Editing a minibinder against a bacterial DUF4440 protein

The target is a bacterial protein containing a DUF4440 domain.

Target sequence: MSLTDAEMATLESLEESLWKSETRFDLAHQEKVFAPDFFEFGRSGRKYTRDQLVKAERQPIKAKLPLQDFKIHPLDSKNVLITYISEVLYEELERANRCSVWSLTPDGWQLRFHQGTPIP

The starting binder has 67 residues: SLIVEVEPGKTYVEEHNDLELEVVVIGDEVKIKILNEPEAVYKLEGEVIEEDGKRKAEVSVYLKDAI

Structure prediction before any mutation:
Amino acid sequence: MSLTDAEMATLESLEESLWKSETRFDLAHQEKVFAPDFFEFGRSGRKYTRDQLVKAERQPIKAKLPLQDFKIHPLDSKNVLITYISEVLYEELERANRCSVWSLTPDGWQLRFHQGTPIP
Amino acid sequence: SLIVEVEPGKTYVEEHNDLELEVVVIGDEVKIKILNEPEAVYKLEGEVIEEDGKRKAEVSVYLKDAI
């Protein structure tokens, strides 16, 4: 079963919301978007919990949008893998392969997992 | 961010975003410890500032390399 165009647009908007400071660090948005059991492997391989992401200070996010090479890979009727290339200005400009797992719940799609791997 | 009015060499324990932070200023340096969680995932930044003639420490807690 394939996703509708509307569902795909929703998922792309949700993934991009992680890269906008005004949504990424908004408490109501975080409550809605991060699954209760969310975790992340960060760019150095460190593991981060949901609570740690929510506690973080707001900071600017200098990411190129729209996300490059954005693809949605259905895993089953309620779960998708999203992949793309991020381009973010940290100390220097950094490109990374990104993946996210989103699950459809009665309250909408929620982020279950994220990982970024820097591209040399 | 957390702002703490400081006297040199005094240790302050403050709560910020469910973290228990130990803050001390030595000279112009702000030293920060997290007392209730492992620090490895956090980037802690501290700066001595002056507001209305009072020395204060401004402390920020960021994630080291997560979204």

The site spans the target's helical Leu18, Trp19 and Leu53, strand residues Glu40, Arg46 and Tyr48, and loop residues Arg43 and Glu57. All structures and binding outcomes here are computed, not measured. Each round edits the template, the best binder so far.

Round 1 makes S1N, Y62E and D65P. Our model estimates that they diminish binding. No reliable pose emerges. Binder Asp65 had hydrogen-bonded to target Arg43, Ser44 and Tyr48 and paired with Arg46. Proline lacks both its carboxylate and its backbone NH, a plausible cost, though the other edits may contribute.

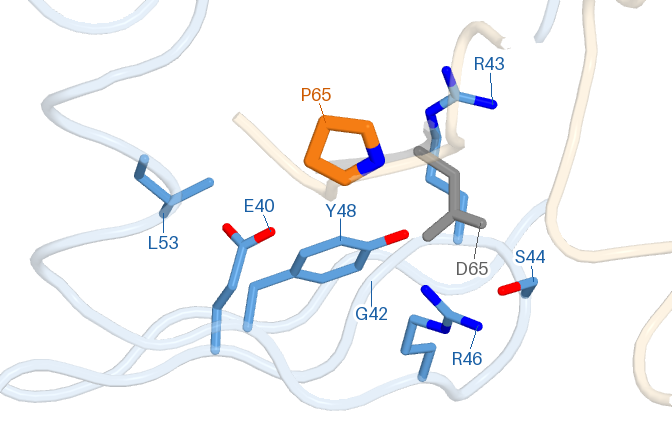
D65P near target Arg43, Ser44, Arg46 and Tyr48, with the old side chain gray, the new one orange and target residues blue. Here and below, any dashes link polar atoms that lie close in one sampled model; a bond that most other predictions lack is treated as absent in the text.

Round 2 tries V41A and E58K, and binding is predicted to hold. The smaller loop residue Ala41 still rests on target Tyr48, while binder strand position 58 makes no lasting contact with either charge. The template stays.

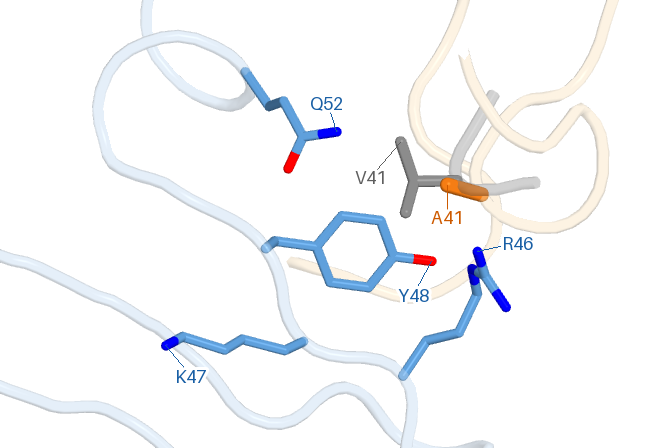
V41A beside target Tyr48.

Round 3 combines S60K, L63F and I67P. On this prediction, they would make binding much weaker. The complex cannot be placed with confidence. Binder Leu63 had nestled against target Tyr48 and Leu53, and the terminal Ile67 against Leu18 and Trp19. A bulky ring or a constrained proline could spoil either fit.

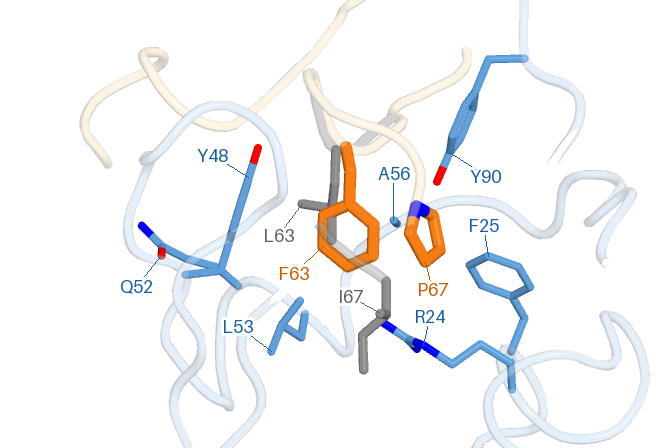
I67P and L63F near target Arg24, Tyr48 and Leu53.

Round 4 brings E37K, V61A and D65N, which our model estimates greatly diminish binding. There is no dependable pose. The edits remove the acids that paired binder positions 37 and 65 with target Lys55 and Arg46, so lost charge complementarity is one possible cause.

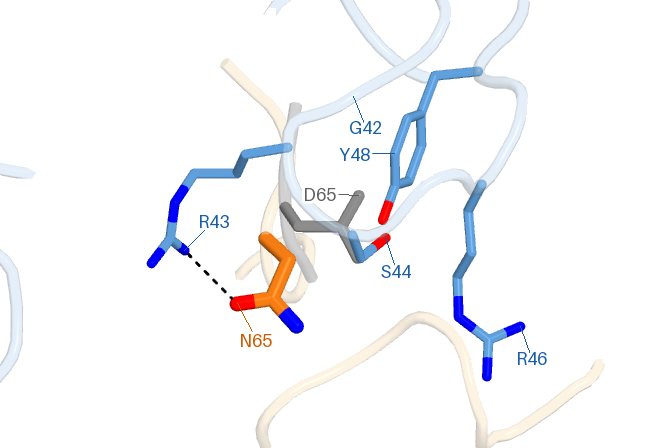
D65N near target Arg43, Ser44 and Arg46.

Round 5 tests I3V, E37V and V61A. Predicted binding holds. Binder position 3 stays out of contact, Val37 gives up the salt bridge to target Lys55, and Ala61 loses the backbone hydrogen bond to target Glu57. Both bonds seem dispensable, which points toward D65N or the positive charge at 37 in round 4. The template is unchanged.

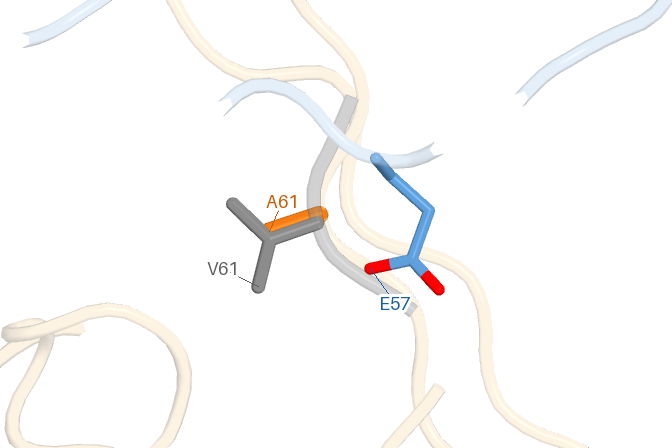
V61A beside target Glu57.

Round 6 pairs Y62I with K64E. On this prediction, binding would be weaker. Binder Ile62 keeps target Gln59 but loses the tyrosine's packing on Glu57. Glu64 removes a positive charge near target Arg46 yet forms no salt bridge, and binder Asp65 loses its own to that arginine. These losses may outweigh any relief from repulsion.

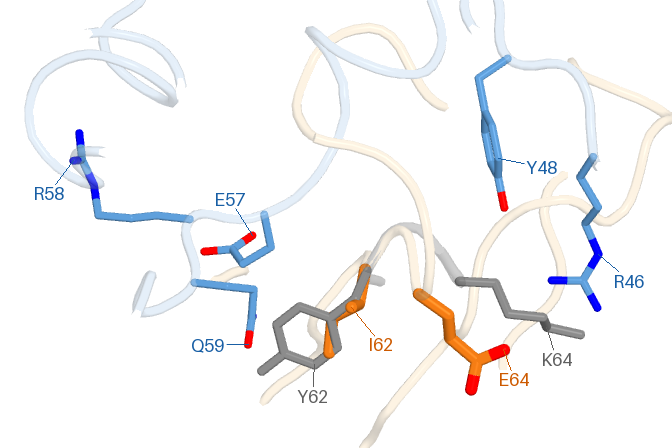
K64E and Y62I near target Arg46, Glu57 and Gln59.

Round 7 makes D18E and V61L, and our model estimates little change in binding. The binder's longer Glu18 only grazes target Lys55, where aspartate had packed. Leu61 keeps the backbone bond to target Glu57, which needs no particular side chain. Neither edit is kept.

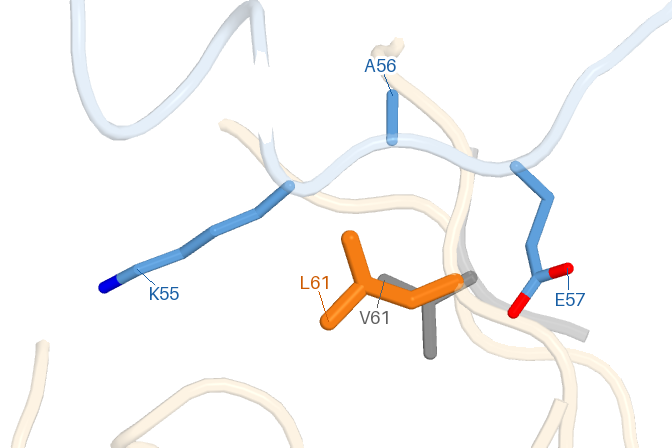
V61L near target Lys55 and Glu57.

Round 8 introduces A40D and V41L in a binder loop. Binding is predicted to improve. Asp40 retains the backbone bond to target Arg46 and adds a salt bridge. Leu41 packs against both Arg46 and Tyr48 of the target, where valine reached only the tyrosine, and adds a backbone bond to Tyr48. An acid for the arginine's charged tip and a hydrocarbon for its stem plausibly work together. This becomes the template.

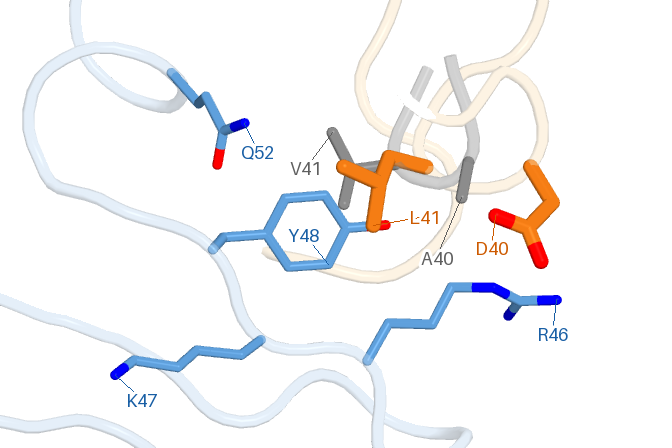
V41L and A40D beside target Arg46 and Tyr48.

Round 9 tries H16Y and I67L. On this prediction, they would leave binding about the same. Tyr16, on a binder strand, preserves histidine's hydrogen bond to target Glu57 and adds packing. Leu67 reproduces isoleucine's contacts, including target Leu18, Trp19 and Leu53, as suits a similarly sized hydrophobe. The template stands.

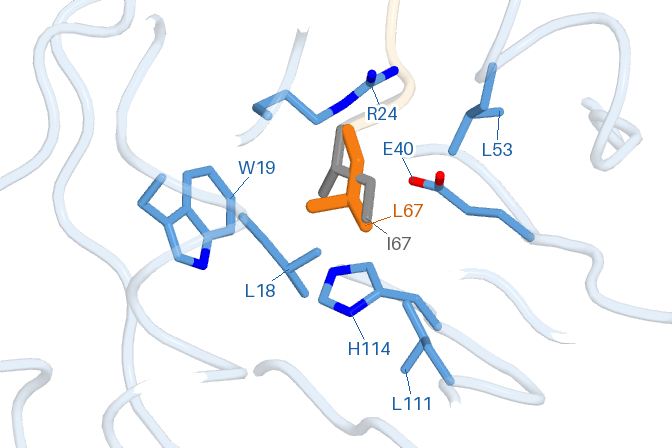
I67L among target Leu18, Trp19, Leu53 and His114.

Round 10 makes Y62H and I67R. Our model estimates that they sharply diminish binding. Binder His62 keeps the tyrosine's partners. Arg67 gains a salt bridge to target Glu15 and a hydrogen bond to His114, but loses Leu53 and the backbone bond to Arg24. Putting a charge in this largely hydrophobic pocket probably costs more than the new bonds repay, although Y62H may share responsibility.

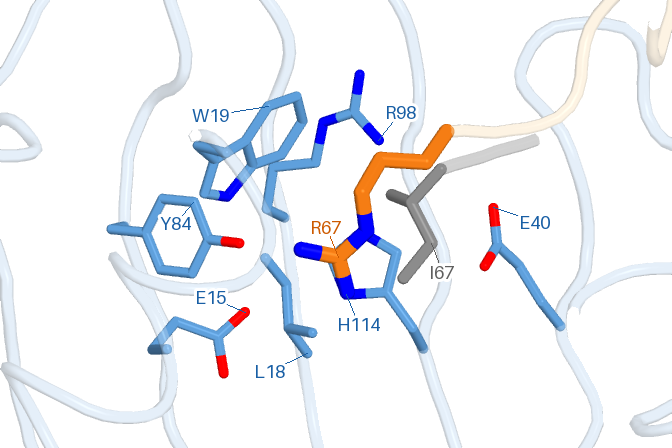
I67R near target Glu15, Leu18, Trp19 and His114.

Round 11 tests V61R and K64M, and predicted binding worsens. Binder Val61 only brushes target Glu57 in this template, whereas Arg61 bonds to the backbones of Lys55 and Glu57. However, binder His16 and Asn17 lose their bonds to those same residues, so arginine may merely displace existing partners. Met64 makes only glancing contacts.

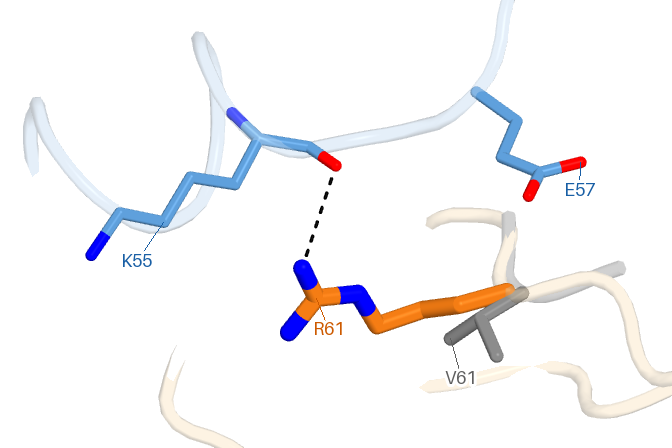
V61R beside target Lys55 and Glu57.

Round 12 combines V61P and I67L. On this prediction, they would make binding stronger. Binder Pro61 packs against target Glu57, and Leu67 keeps the pocket contacts except Leu53. Binder Asn17 gains a hydrogen bond to Glu57, and binder Lys43 a salt bridge to target Glu91. Since I67L was part of a neutral pair earlier, proline is the likelier contributor, perhaps by stiffening this stretch. Both edits enter the template.

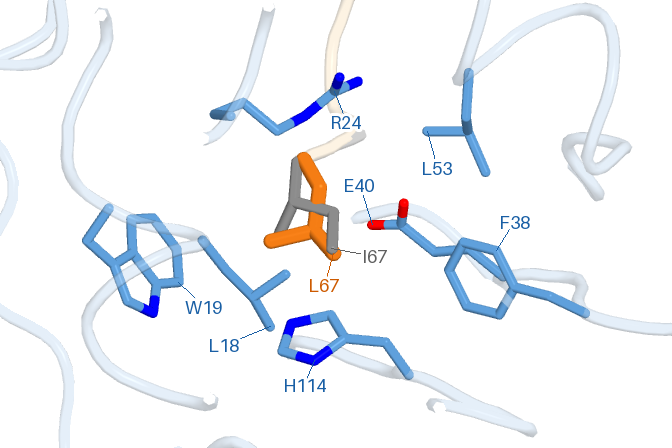
I67L among target Leu18, Trp19 and His114.

Round 13 pairs H16Y with S60N, which our model estimates diminishes binding. Binder Tyr16 again bonds to and packs on target Glu57, while Asn60, like serine, scarcely reaches it. Elsewhere binder Asp40 cedes its salt bridge with target Arg46 to binder Glu37, and Asn17 loses target Glu57. That rearrangement may matter, as the edited residues' own contacts do not explain the decline.

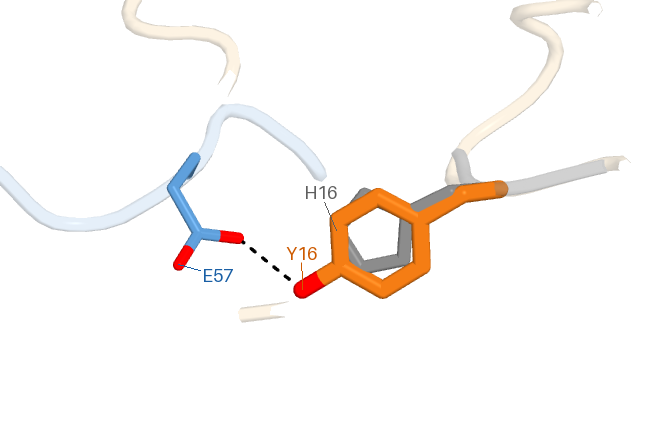
H16Y beside target Glu57, with the old binder laid onto the new pose.

Round 14 makes H16Y, D18G and E37V. Binding is predicted to improve. Binder Tyr16 adds its packing on target Glu57. Gly18 surrenders the salt bridge that aspartate now makes with target Lys55, but neighboring Asn17 packs on that lysine, perhaps helped by a more flexible loop. Val37 drops a hydrogen bond to target Gln52. Given tyrosine's mixed history, the gain belongs to the combination, which becomes the template.

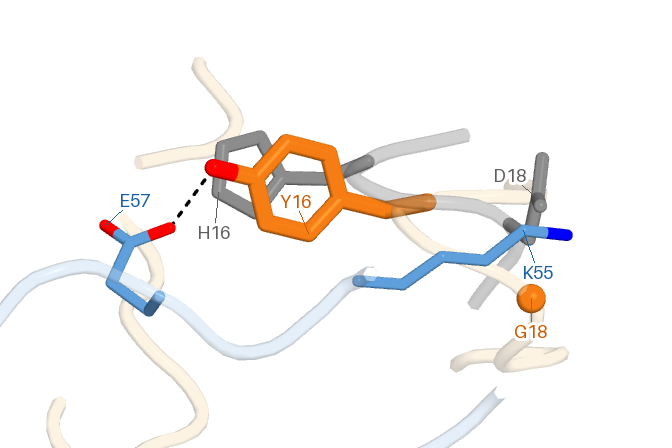
H16Y and D18G beside target Lys55 and Glu57.

Round 15 tries D40E and D65H. On this prediction, binding would be far weaker. Binder Glu40 still pairs with target Arg46. His65 keeps the backbone bond and packing at target Arg43, but lacks the salt bridge Asp65 makes there in this template. Binder Lys43 also loses target Glu91, and Leu67 its regained contact with Leu53. The missing carboxylate is the leading suspect.

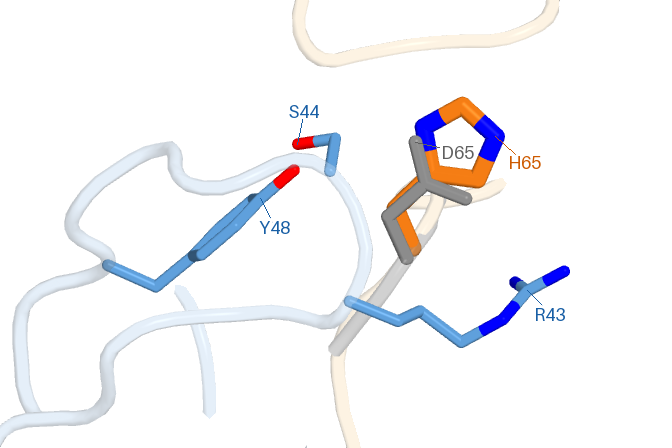
D65H beside target Arg43 and Ser44.

Round 16 brings L41V, D65Q and L67V. Our model estimates a steep fall in binding. No trustworthy pose remains. Glutamine removes the charge facing target Arg43, while the valines shorten side chains that lay against target Arg46 and Tyr48 and in the Trp19 pocket. Any of these could contribute.

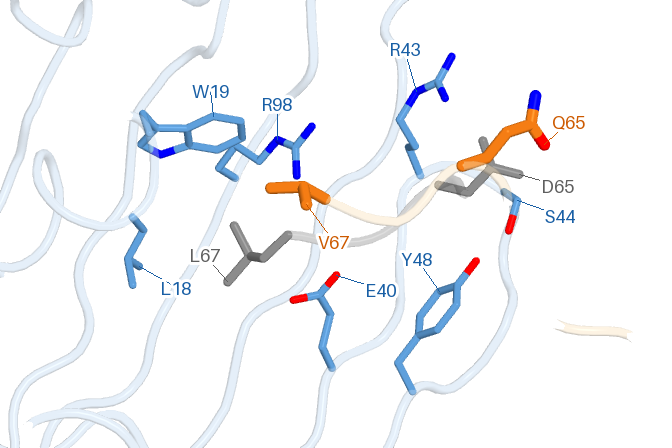
L67V and D65Q near target Leu18, Trp19 and Arg43.

Round 17 tests Y16W and L63N, and predicted binding worsens greatly. Binder Trp16 packs on target Glu57 without tyrosine's hydrogen bond. Asn63 keeps a backbone bond to target Gln59 but loses leucine's packing on Tyr48, Leu53 and Ala56. The pose shifts, and binder Asp40 and Leu41 leave target Arg46. A polar amide seems poorly suited to this hydrophobic patch.

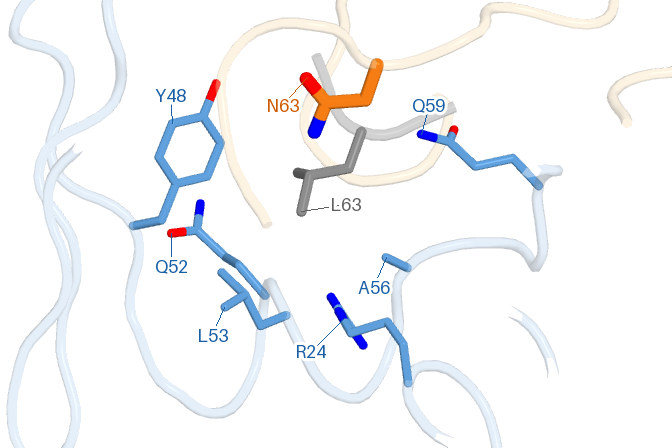
L63N near target Tyr48, Leu53 and Ala56.

Round 18 makes N17Q, Y62E and A66Y. On this prediction, they would weaken binding severely. The pose is too uncertain to read. Binder Gln17 may overshoot asparagine's bond to the target Lys55 backbone, Glu62 puts an acid where tyrosine lay on target Glu57, and Tyr66 may crowd target Tyr48, which alanine touched.

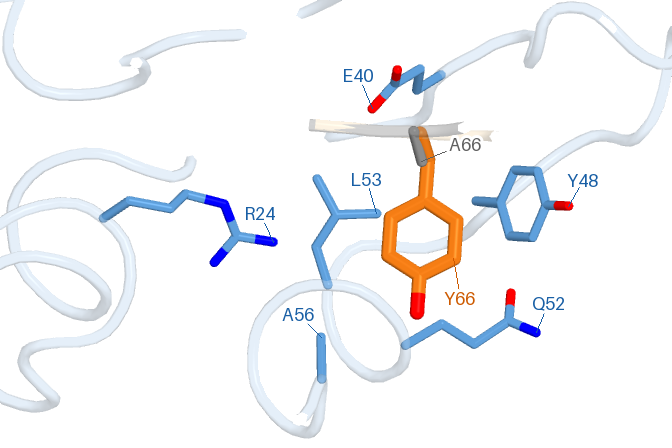
A66Y near target Tyr48, Gln52 and Leu53.

The best design is the round 14 template, carrying H16Y, D18G, E37V, A40D, V41L, V61P and I67L. Its modelled interface is confident, and it is predicted to bind far better than the start.

Final sequence: SLIVEVEPGKTYVEEYNGLELEVVVIGDEVKIKILNVPEDLYKLEGEVIEEDGKRKAEVSPYLKDAL

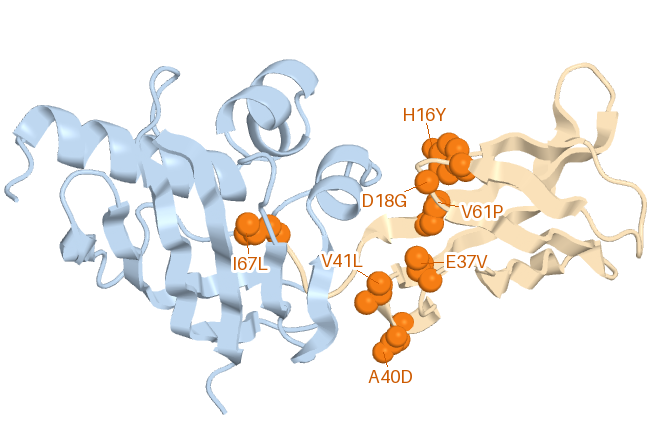
The final complex, with the target pale blue, the binder pale orange and side chains that differ from the start as orange spheres.

The predictions favor a binder anchored by aliphatic side chains: leucine at 63 on target Tyr48, Leu53 and Ala56, leucine or isoleucine at 67 in the pocket by target Leu18 and Trp19, and leucine at 41 across target Arg46 and Tyr48. They favor aspartates at binder positions 40 and 65, facing target Arg46 and Arg43. Around target Lys55 and Glu57, the preferred binder set is Tyr16, Asn17, Pro61 and Tyr62, with a flexible Gly18 nearby.

Because edits came in groups, the cautions are inferences. The predictions argue against replacing binder Asp65, Tyr62 or Lys64, putting polar or aromatic groups at 63, using arginine, proline or valine at 67, and enlarging Ala66. A new salt bridge appears a poor trade when it disturbs the hydrophobic anchors.